Replacements in an antibody Fv modelled against a Variovorax transporter

The starting design is an antibody Fv that sits against helices and adjoining loops of a Variovorax transporter, or possibly of one domain of it.

Target: MNPDIQLRHDVFAQLNWDPAVNACDVDVCVENGVVTLRGEVADEAQRQAAERAARRTEGLTTLQNRLIVRDSAGLHTLTQRTA

Starting design: VH: EVKLHQSGAELVNPGASVKISCKAPGYTFSIAIIEWVKQRPGHGLEWIGEIDIEDGETNYNEKFKDKATFTADTSSNTAYMQLSSLTSDDSAVYYCAKSYPLYWGQGTTVTVSS VL: DIELTQSPSSMYASLGERVTITCKASQDIGKMLNWFQQKPGKSPKTLIYHAKFLADGVPSRFSGSGSGQDYSLIISSLEFEDMGIYYCLQNKKRPFTFGGGTKLELK

The two are predicted to dock like this:
């Protein structure tokens, strides 16, 4: 199996298992081992919960959190990541 | 196959305490959530609670909050559950499990003598 | 606490038969419903998470469905190795709770 496809499935499972995360509007993209979370969440707490859940994935080394918070006044803030 | 390894069976006296260990493989232990589950003979499964290894936050089922205590040692990738003031109702198989996919330990049988 | 009611508590089924096991929650759990299989002397094994997603290594004859309070586990064509006890678990709201189990036996 393509490692990126497997990693995407594993991250997806982490997001959908964790009760702190509403993954309904979250998309997981993986390219060359780099995981990107994009889409929309209700607030910053959800954005952080999604990142924490994704990081629990075995084999994840690089995560880009590009989730947008819906209640921002037209502003979207990317959380700085460390790998 | 990824498996959690639990400490061996315990035969203990009423009123004593027991500490069950759960060694988790993998480099994600330091950010894992470890779940603890009880199964009595002829009964189903009961969620005891969980510990978030990263920050030490615990969530206990109210039924077990005065019975179970969770700790962890990240240097050995091991989570622990201590059961105190043991009674015959505490005789059971206890499982640990690591977050999704849930990797289950093999179970630890605790028998409280009468 | 959210109660999960599994039905039936036990059943007999023939090889190749379609099997349906249900789990009803006492309140809406938003598809935070998971299914496990436990064989005698073994620890539980995850089959389905988030109501419908198949866990790694689980045969495609297993499927899950449902929303709100009503959930089902389906085995499309029963095989000998599917005998055991099946549990649902909700992880919507703490304390997490299991259904009472469904024992599946060969007819």
């Amino acid at each position: 199996m393509n490692p990126d496809i497997q990693l995407r499935h594993d991250v997806f499972a982490q997001l959908n298992w964790d009760p702190a995360v509403n993954a309904c509007d979250v998309d997981v993209c993986v390219e060359n081992g780099v995981v990107t979370l994009r889409g929309e969440v209700a607030d910053e707490a959800q954005r952080q919960a999604a990142e924490r859940a994704a990081r629990r994935t075995e084999g994840l080394t690089t995560l880009q959190n590009r989730l947008i918070v819906r209640d921002s006044a037209g502003l979207h803030t990317l959380t700085q990541r460390t790998a | 196959e990824v498996k959690l390894h639990q400490s061996g069976a315990e035969l203990v006296n009423p009123g004593a305490s027991v500490k069950i260990s759960c060694k988790a493989p993998g480099y994600t232990f330091s950010i894992a959530i470890i779940e603890w589950v009880k199964q009595r003979p002829g009964h189903g499964l009961e969620w005891i609670g969980e510990i978030d290894i990263e920050d030490g936050e615990t969530n206990y089922n109210e039924k077990f909050k005065d019975k179970a205590t969770f700790t962890a040692d990240t240097s050995s990738n091991t989570a622990y559950m201590q059961l105190s003031s043991l009674t015959s109702d505490d005789s059971a198989v206890y499982y640990c499990a690591k977050s999704y996919p849930l990797y289950w330990g093999q179970g630890t049988t605790v028998t409280v003598s009468s | 606490d959210i109660e999960l009611t599994q039905s039936p508590s036990s059943m007999y089924a023939s090889l190749g038969e379609r099997v349906t096991i249900t789990c009803k929650a006492s309140q809406d759990i938003g598809k935070m419903l998971n299914w496990f299989q436990q064989k005698p002397g073994k620890s539980p094994k995850t089959l389905i998470y988030h109501a419908k997603f198949l866990a790694d290594g689980v045969p495609s004859r297993f499927s899950g469905s449902g929303s709100g309070q009503d959930y089902s586990l389906i085995i499309s064509s029963l095989e000998f190795e599917d005998m055991g006890i099946y549990y649902c678990l909700q992880n919507k709201k703490r304390p997490f709770t299991f259904g009472g189990g469904t024992k599946l036996e060969l007819k």

Numbering is sequential along each chain. Heavy-chain D52 and E54 form salt bridges with target R52, while heavy-chain CDR-H1 lies along target R55 to G59. Target W17 is held between heavy-chain Y100 and L102 and light-chain N34 and N91. The light chain also covers target F12, A13, N16 and P19.

All structures and effects are computed rather than measured, and come from comparing predicted complexes. Each mutant is built on, and judged against, the best design so far, called the reference.

Mutant 1. Swapped into the reference, P to L at heavy-chain position 101 greatly impairs predicted binding. The CDR-H3 proline only grazes target Q14, yet with leucine no reliable complex emerges. Proline restricts the backbone, so it may hold this short loop in shape. The reference stands.

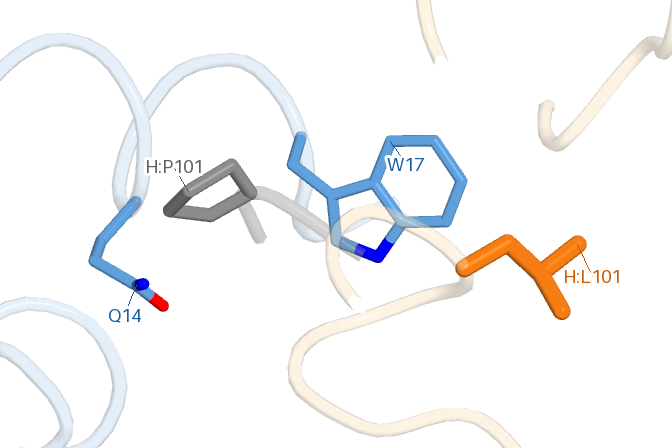
Heavy-chain P101L overlaid on the reference pose near target Q14 and W17, with the old side chain gray, the new one orange and target residues blue. The close-ups each come from a single predicted structure, whose polar contacts are dashed; the description keeps to bonds found in a majority of the models.

Mutant 2. For D to L at heavy-chain position 52 with L to M at heavy-chain position 102, the computed change in binding is a large decrease. The aspartate pairs with target R52 and R56, which leucine cannot do, and L102 rests on target W17. The lost charge is a plausible cause, but the mutant has no dependable pose and the replacements cannot be separated. Neither is kept.

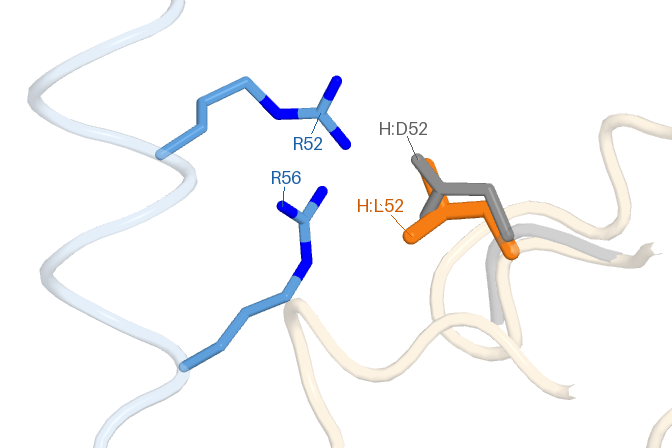
Heavy-chain D52L overlaid on the reference pose near target R52 and R56.

Mutant 3. In the modelled complex, Y to W at light-chain position 49 binds far less favorably than the reference. This framework tyrosine lies against target A13 and N16. The larger indole may be hard to accommodate there, though the placement is too uncertain to show a clash. Tyrosine stays.

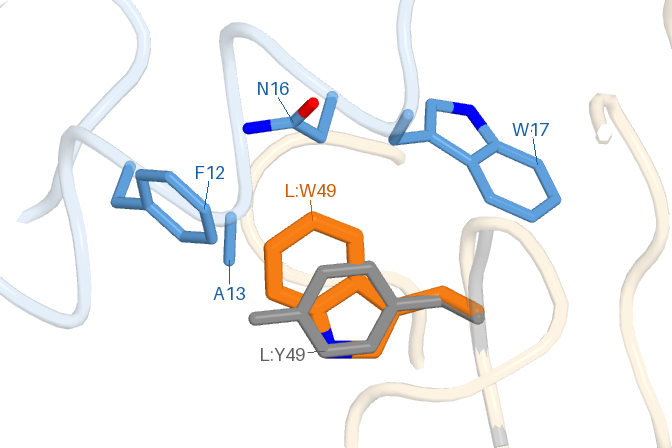
Light-chain Y49W overlaid on the reference pose near target F12, A13, N16 and W17.

Mutant 4. It would seem that A to K at heavy-chain position 32 with A to G at light-chain position 51 leaves predicted affinity much lower. The heavy-chain alanine, in CDR-H1, brushes target R56, and the light-chain one has no steady contact. Lysine could repel the arginine, or glycine could loosen CDR-L2, but no settled pose is available to distinguish these. Both are dropped.

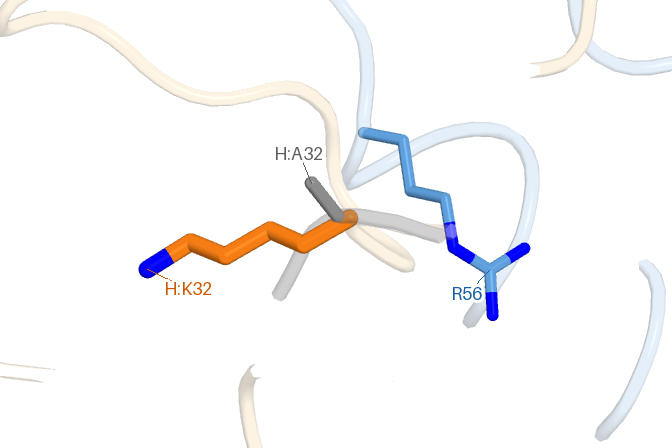
Heavy-chain A32K overlaid on the reference pose near target R56.

Mutant 5. With D to N at light-chain position 56, predicted affinity improves over the reference. The CDR-L2 aspartate hydrogen-bonds to target Q6 but sits close to the like charge of target D10. Asparagine only skims Q6, and heavy-chain Y100 loses its backbone bond to target Q14, so relief of repulsion probably outweighs the lost bonds. This mutant becomes the reference.

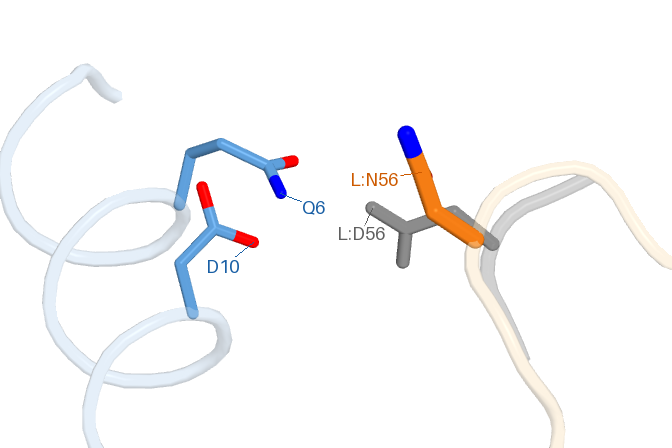
Light-chain D56N with target Q6 and D10.

Mutant 6. G to A at heavy-chain position 26 with Y to W at light-chain position 49 leaves the Fv a weaker predicted binder. Here the tryptophan does find a place, against target H9, F12 and A13, but gives up N16. The alanine loses glycine's slight touch on target E58, and heavy-chain Y27 and T28 lose their hydrogen bonds to that residue. Other contacts form, evidently without compensating, and neither replacement is kept.

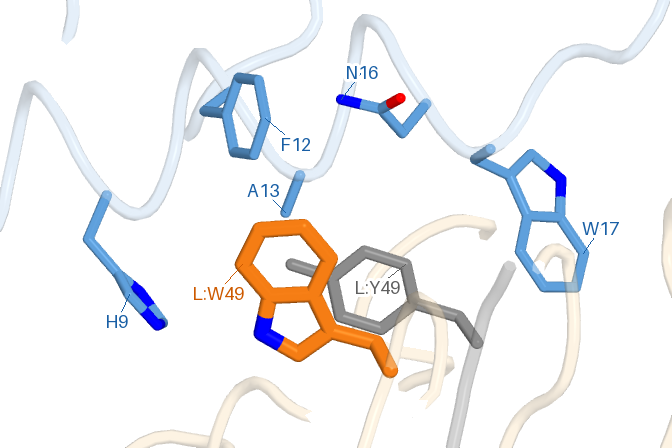
Light-chain Y49W with target H9, F12, A13, N16 and W17.

Mutant 7. Introduced into the reference, S to D at heavy-chain position 99 with F to M at light-chain position 53 sharply impairs modelled binding. The CDR-H3 serine lightly touches target Q14, W17 and R56, and the CDR-L2 phenylalanine lies on target F12 and N16. The pair adds a charge and removes an aromatic ring, and with no trustworthy pose neither can be singled out. The reference is unchanged.

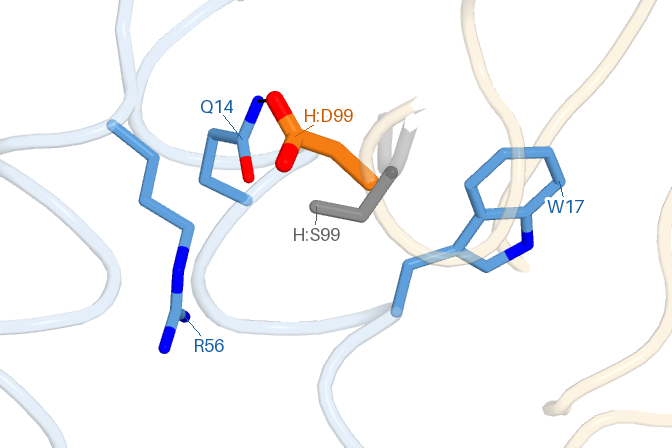
Heavy-chain S99D with target Q14, W17 and R56.

Mutant 8. For F to V at light-chain position 53 with L to F at light-chain position 89, the predicted effect is a large decrease in binding. Valine is probably too short to cover target F12 and N16 as the ring does. Phenylalanine also adds bulk in CDR-L3, where leucine just reaches target W17. The complex is poorly defined, and both are discarded.

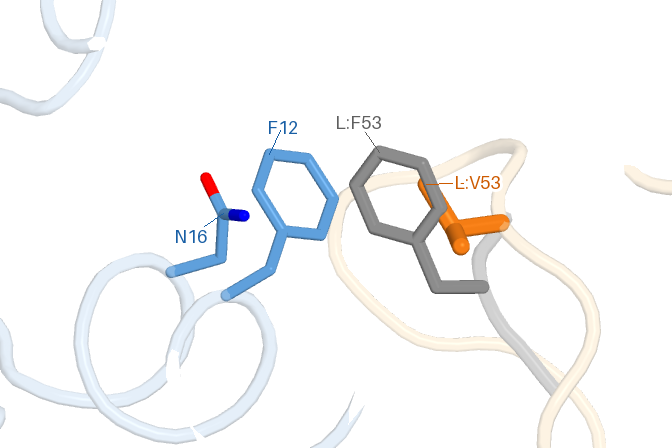
Light-chain F53V with target F12 and N16.

Mutant 9. In the computed complex, Y to F at heavy-chain position 27 with L to F at heavy-chain position 102 binds much less favorably than the reference. Y27 bonds to target E58 through its backbone, which phenylalanine could also do. Crowding of target W17 by a ring at 102 is therefore a reasonable suspicion, but no reliable pose supports it. Neither is carried forward.

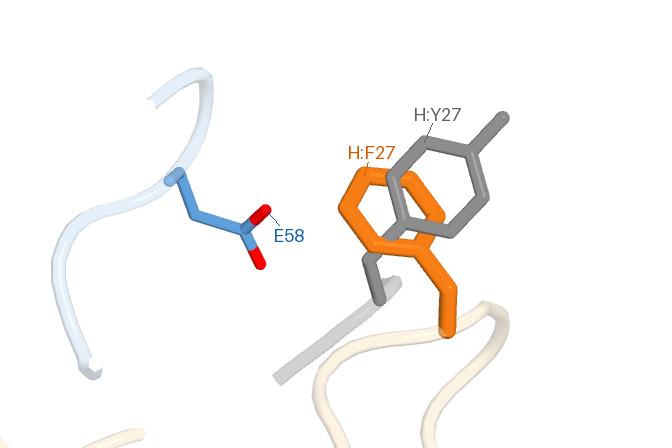
Heavy-chain Y27F with target E58.

Mutant 10. L to Q at heavy-chain position 102 appears to leave predicted affinity about where it was. Leucine packs against target W17, whereas glutamine makes no lasting contact. Two hydrogen bonds elsewhere give way to new packing on target E58 and Q6, so the leucine contact seems dispensable. The reference is retained.

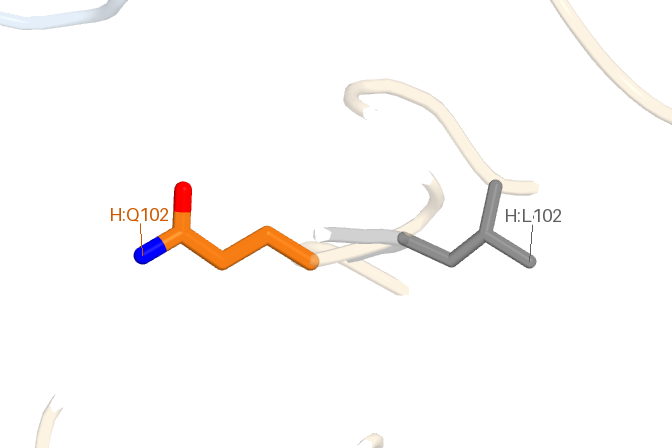
Heavy-chain L102Q, with the reference overlaid on the mutant's pose and no target residue near enough to draw.

Mutant 11. With R to V at light-chain position 94, predicted affinity is greatly diminished. The CDR-L3 arginine makes only marginal contact with target P19, yet the mutant has no convincing placement. The contacts do not explain this result, and arginine stays.

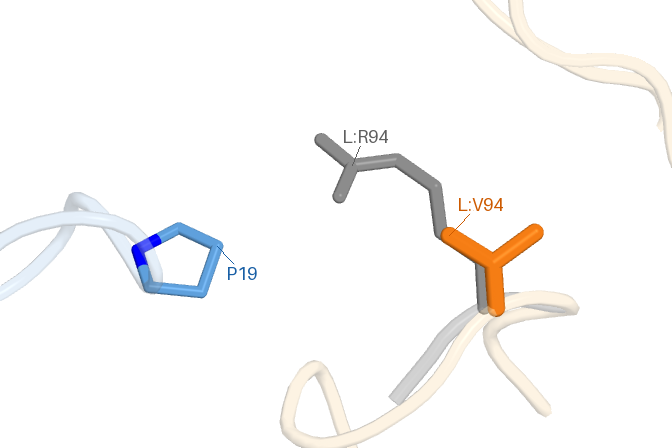
Light-chain R94V overlaid on the reference pose near target P19.

Mutant 12. E to K at heavy-chain position 54 makes the Fv a weaker binder in the prediction. The CDR-H2 glutamate forms a salt bridge with target R52, while lysine hardly reaches it. Turning an attraction into a like-charge encounter is the likely cost. Glutamate is kept.

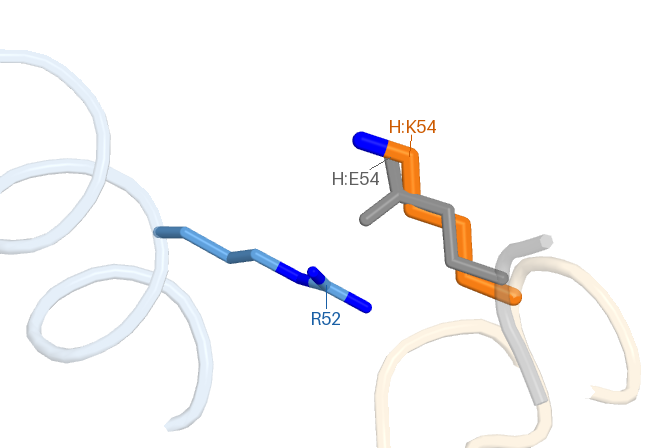
Heavy-chain E54K with target R52.

Mutant 13. Placed in the reference, G to F at heavy-chain position 26 with Y to D at light-chain position 49 severely impairs predicted binding. A large ring replaces the glycine beside target E58, and a short acid replaces the ring lying on target A13 and N16. Either could account for the absence of a credible pose, and both are dropped.

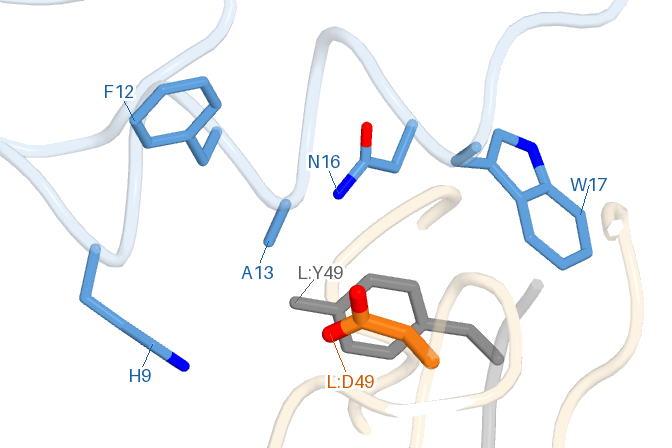
Light-chain Y49D with target H9, F12, A13, N16 and W17.

Mutant 14. For L to Q at heavy-chain position 102 with M to R at light-chain position 32, the computed change in binding is an increase. The CDR-L1 methionine only packs against target P19. Arginine keeps that contact and hydrogen-bonds to the backbone of target N16, D18 and V21, as suits a long side chain with several donors. The glutamine leaves target W17 and just brushes D10. Since it is neutral alone in mutant 10, arginine probably supplies the gain. Both enter the reference.

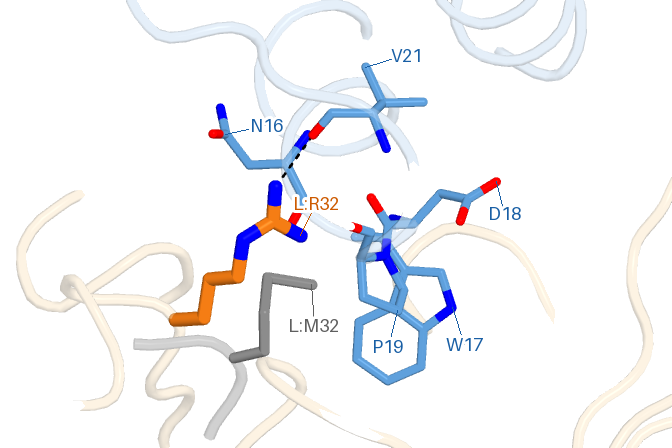
Light-chain M32R with target N16, W17, D18, P19 and V21.

Mutant 15. In the modelled complex, S to D at heavy-chain position 99 with F to Y at light-chain position 53 binds more favorably than the reference. Serine's hydrogen bond to target Q14 gives way to a salt bridge from aspartate to target R56, while heavy-chain D52 loses its own bridge to that arginine. Tyrosine keeps the contact with target F12 and adds N16. The contrast with mutant 7 suggests that position 53 needs a ring, although the reference has also changed since then. Both are carried forward, with the credit undivided.

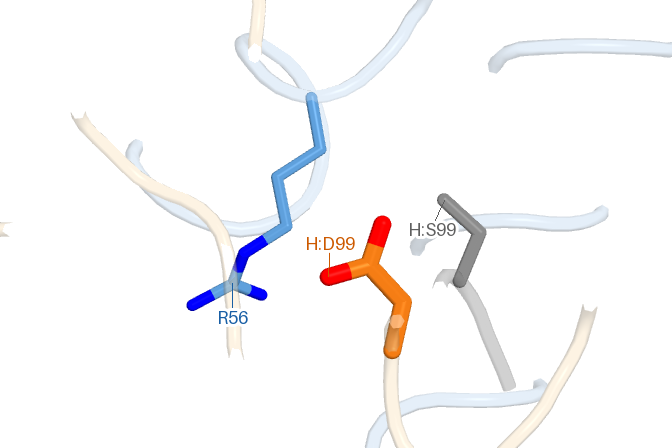
Heavy-chain S99D near target R56, with the reference overlaid on the mutant's pose.

Mutant 16. It would seem that I to V at light-chain position 29 leaves predicted affinity higher. Neither side chain has a steady target contact, and heavy-chain Q102 loses a hydrogen bond to target Q14. The contacts do not explain the gain, though a smaller residue may subtly reposition CDR-L1. Valine is kept.

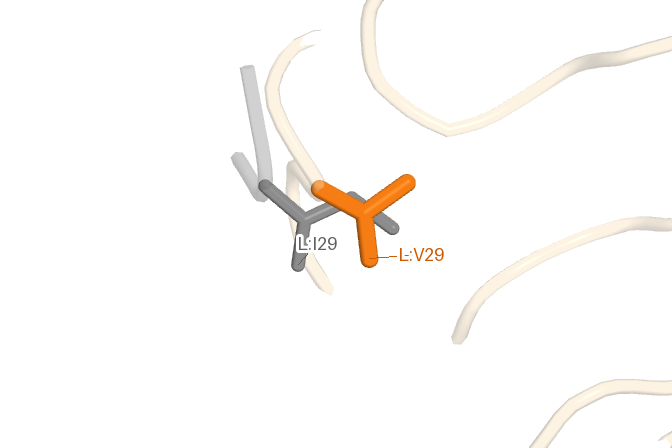
Light-chain I29V, with no target residue near enough to draw.

Mutant 16 is the best design overall, with a confidently modelled interface and much better predicted binding than the start. It carries heavy-chain D99 and Q102 and light-chain V29, R32, Y53 and N56.

Final design: VH: EVKLHQSGAELVNPGASVKISCKAPGYTFSIAIIEWVKQRPGHGLEWIGEIDIEDGETNYNEKFKDKATFTADTSSNTAYMQLSSLTSDDSAVYYCAKDYPQYWGQGTTVTVSS VL: DIELTQSPSSMYASLGERVTITCKASQDVGKRLNWFQQKPGKSPKTLIYHAKYLANGVPSRFSGSGSGQDYSLIISSLEFEDMGIYYCLQNKKRPFTFGGGTKLELK

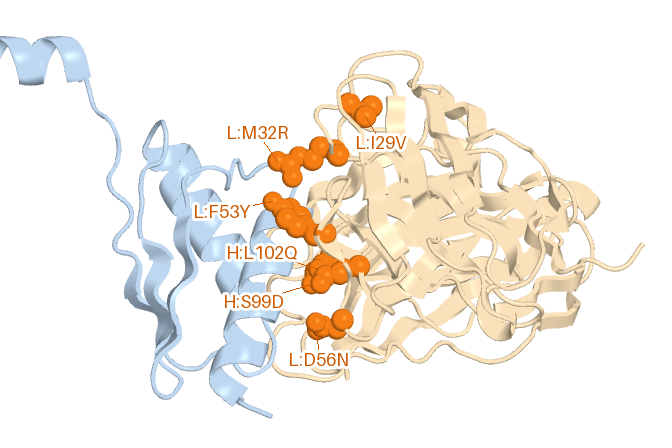
The final complex, with the target pale blue, the binder pale orange and side chains that differ from the start as orange spheres.

The predictions favor a binder that encloses target W17, here with heavy-chain Y100 and Q102 and light-chain N34, F36, T46, Y49 and N91. They favor tyrosine at light-chain 49 and an aromatic ring at light-chain 53, covering target F12, A13 and N16. Light-chain 32 benefits from an arginine that bonds to the backbone around target P19.

Acids at heavy-chain 52 and 54 complement target R52, while heavy-chain Y27, T28 and I31 hold the stretch from R55 to E58. Aspartate suits heavy-chain 99 in this setting, though in the final model it bonds to target Q14 rather than R56. Light-chain 56 does better with a neutral amide, which in that model hydrogen-bonds to target D10.

The predictions disfavor like charges facing target D10 or R52, tryptophan at light-chain 49 and, less certainly, loss of the ring at light-chain 53. They also argue for keeping heavy-chain P101 and light-chain R94, whose replacement is costly despite their slight contact with the target.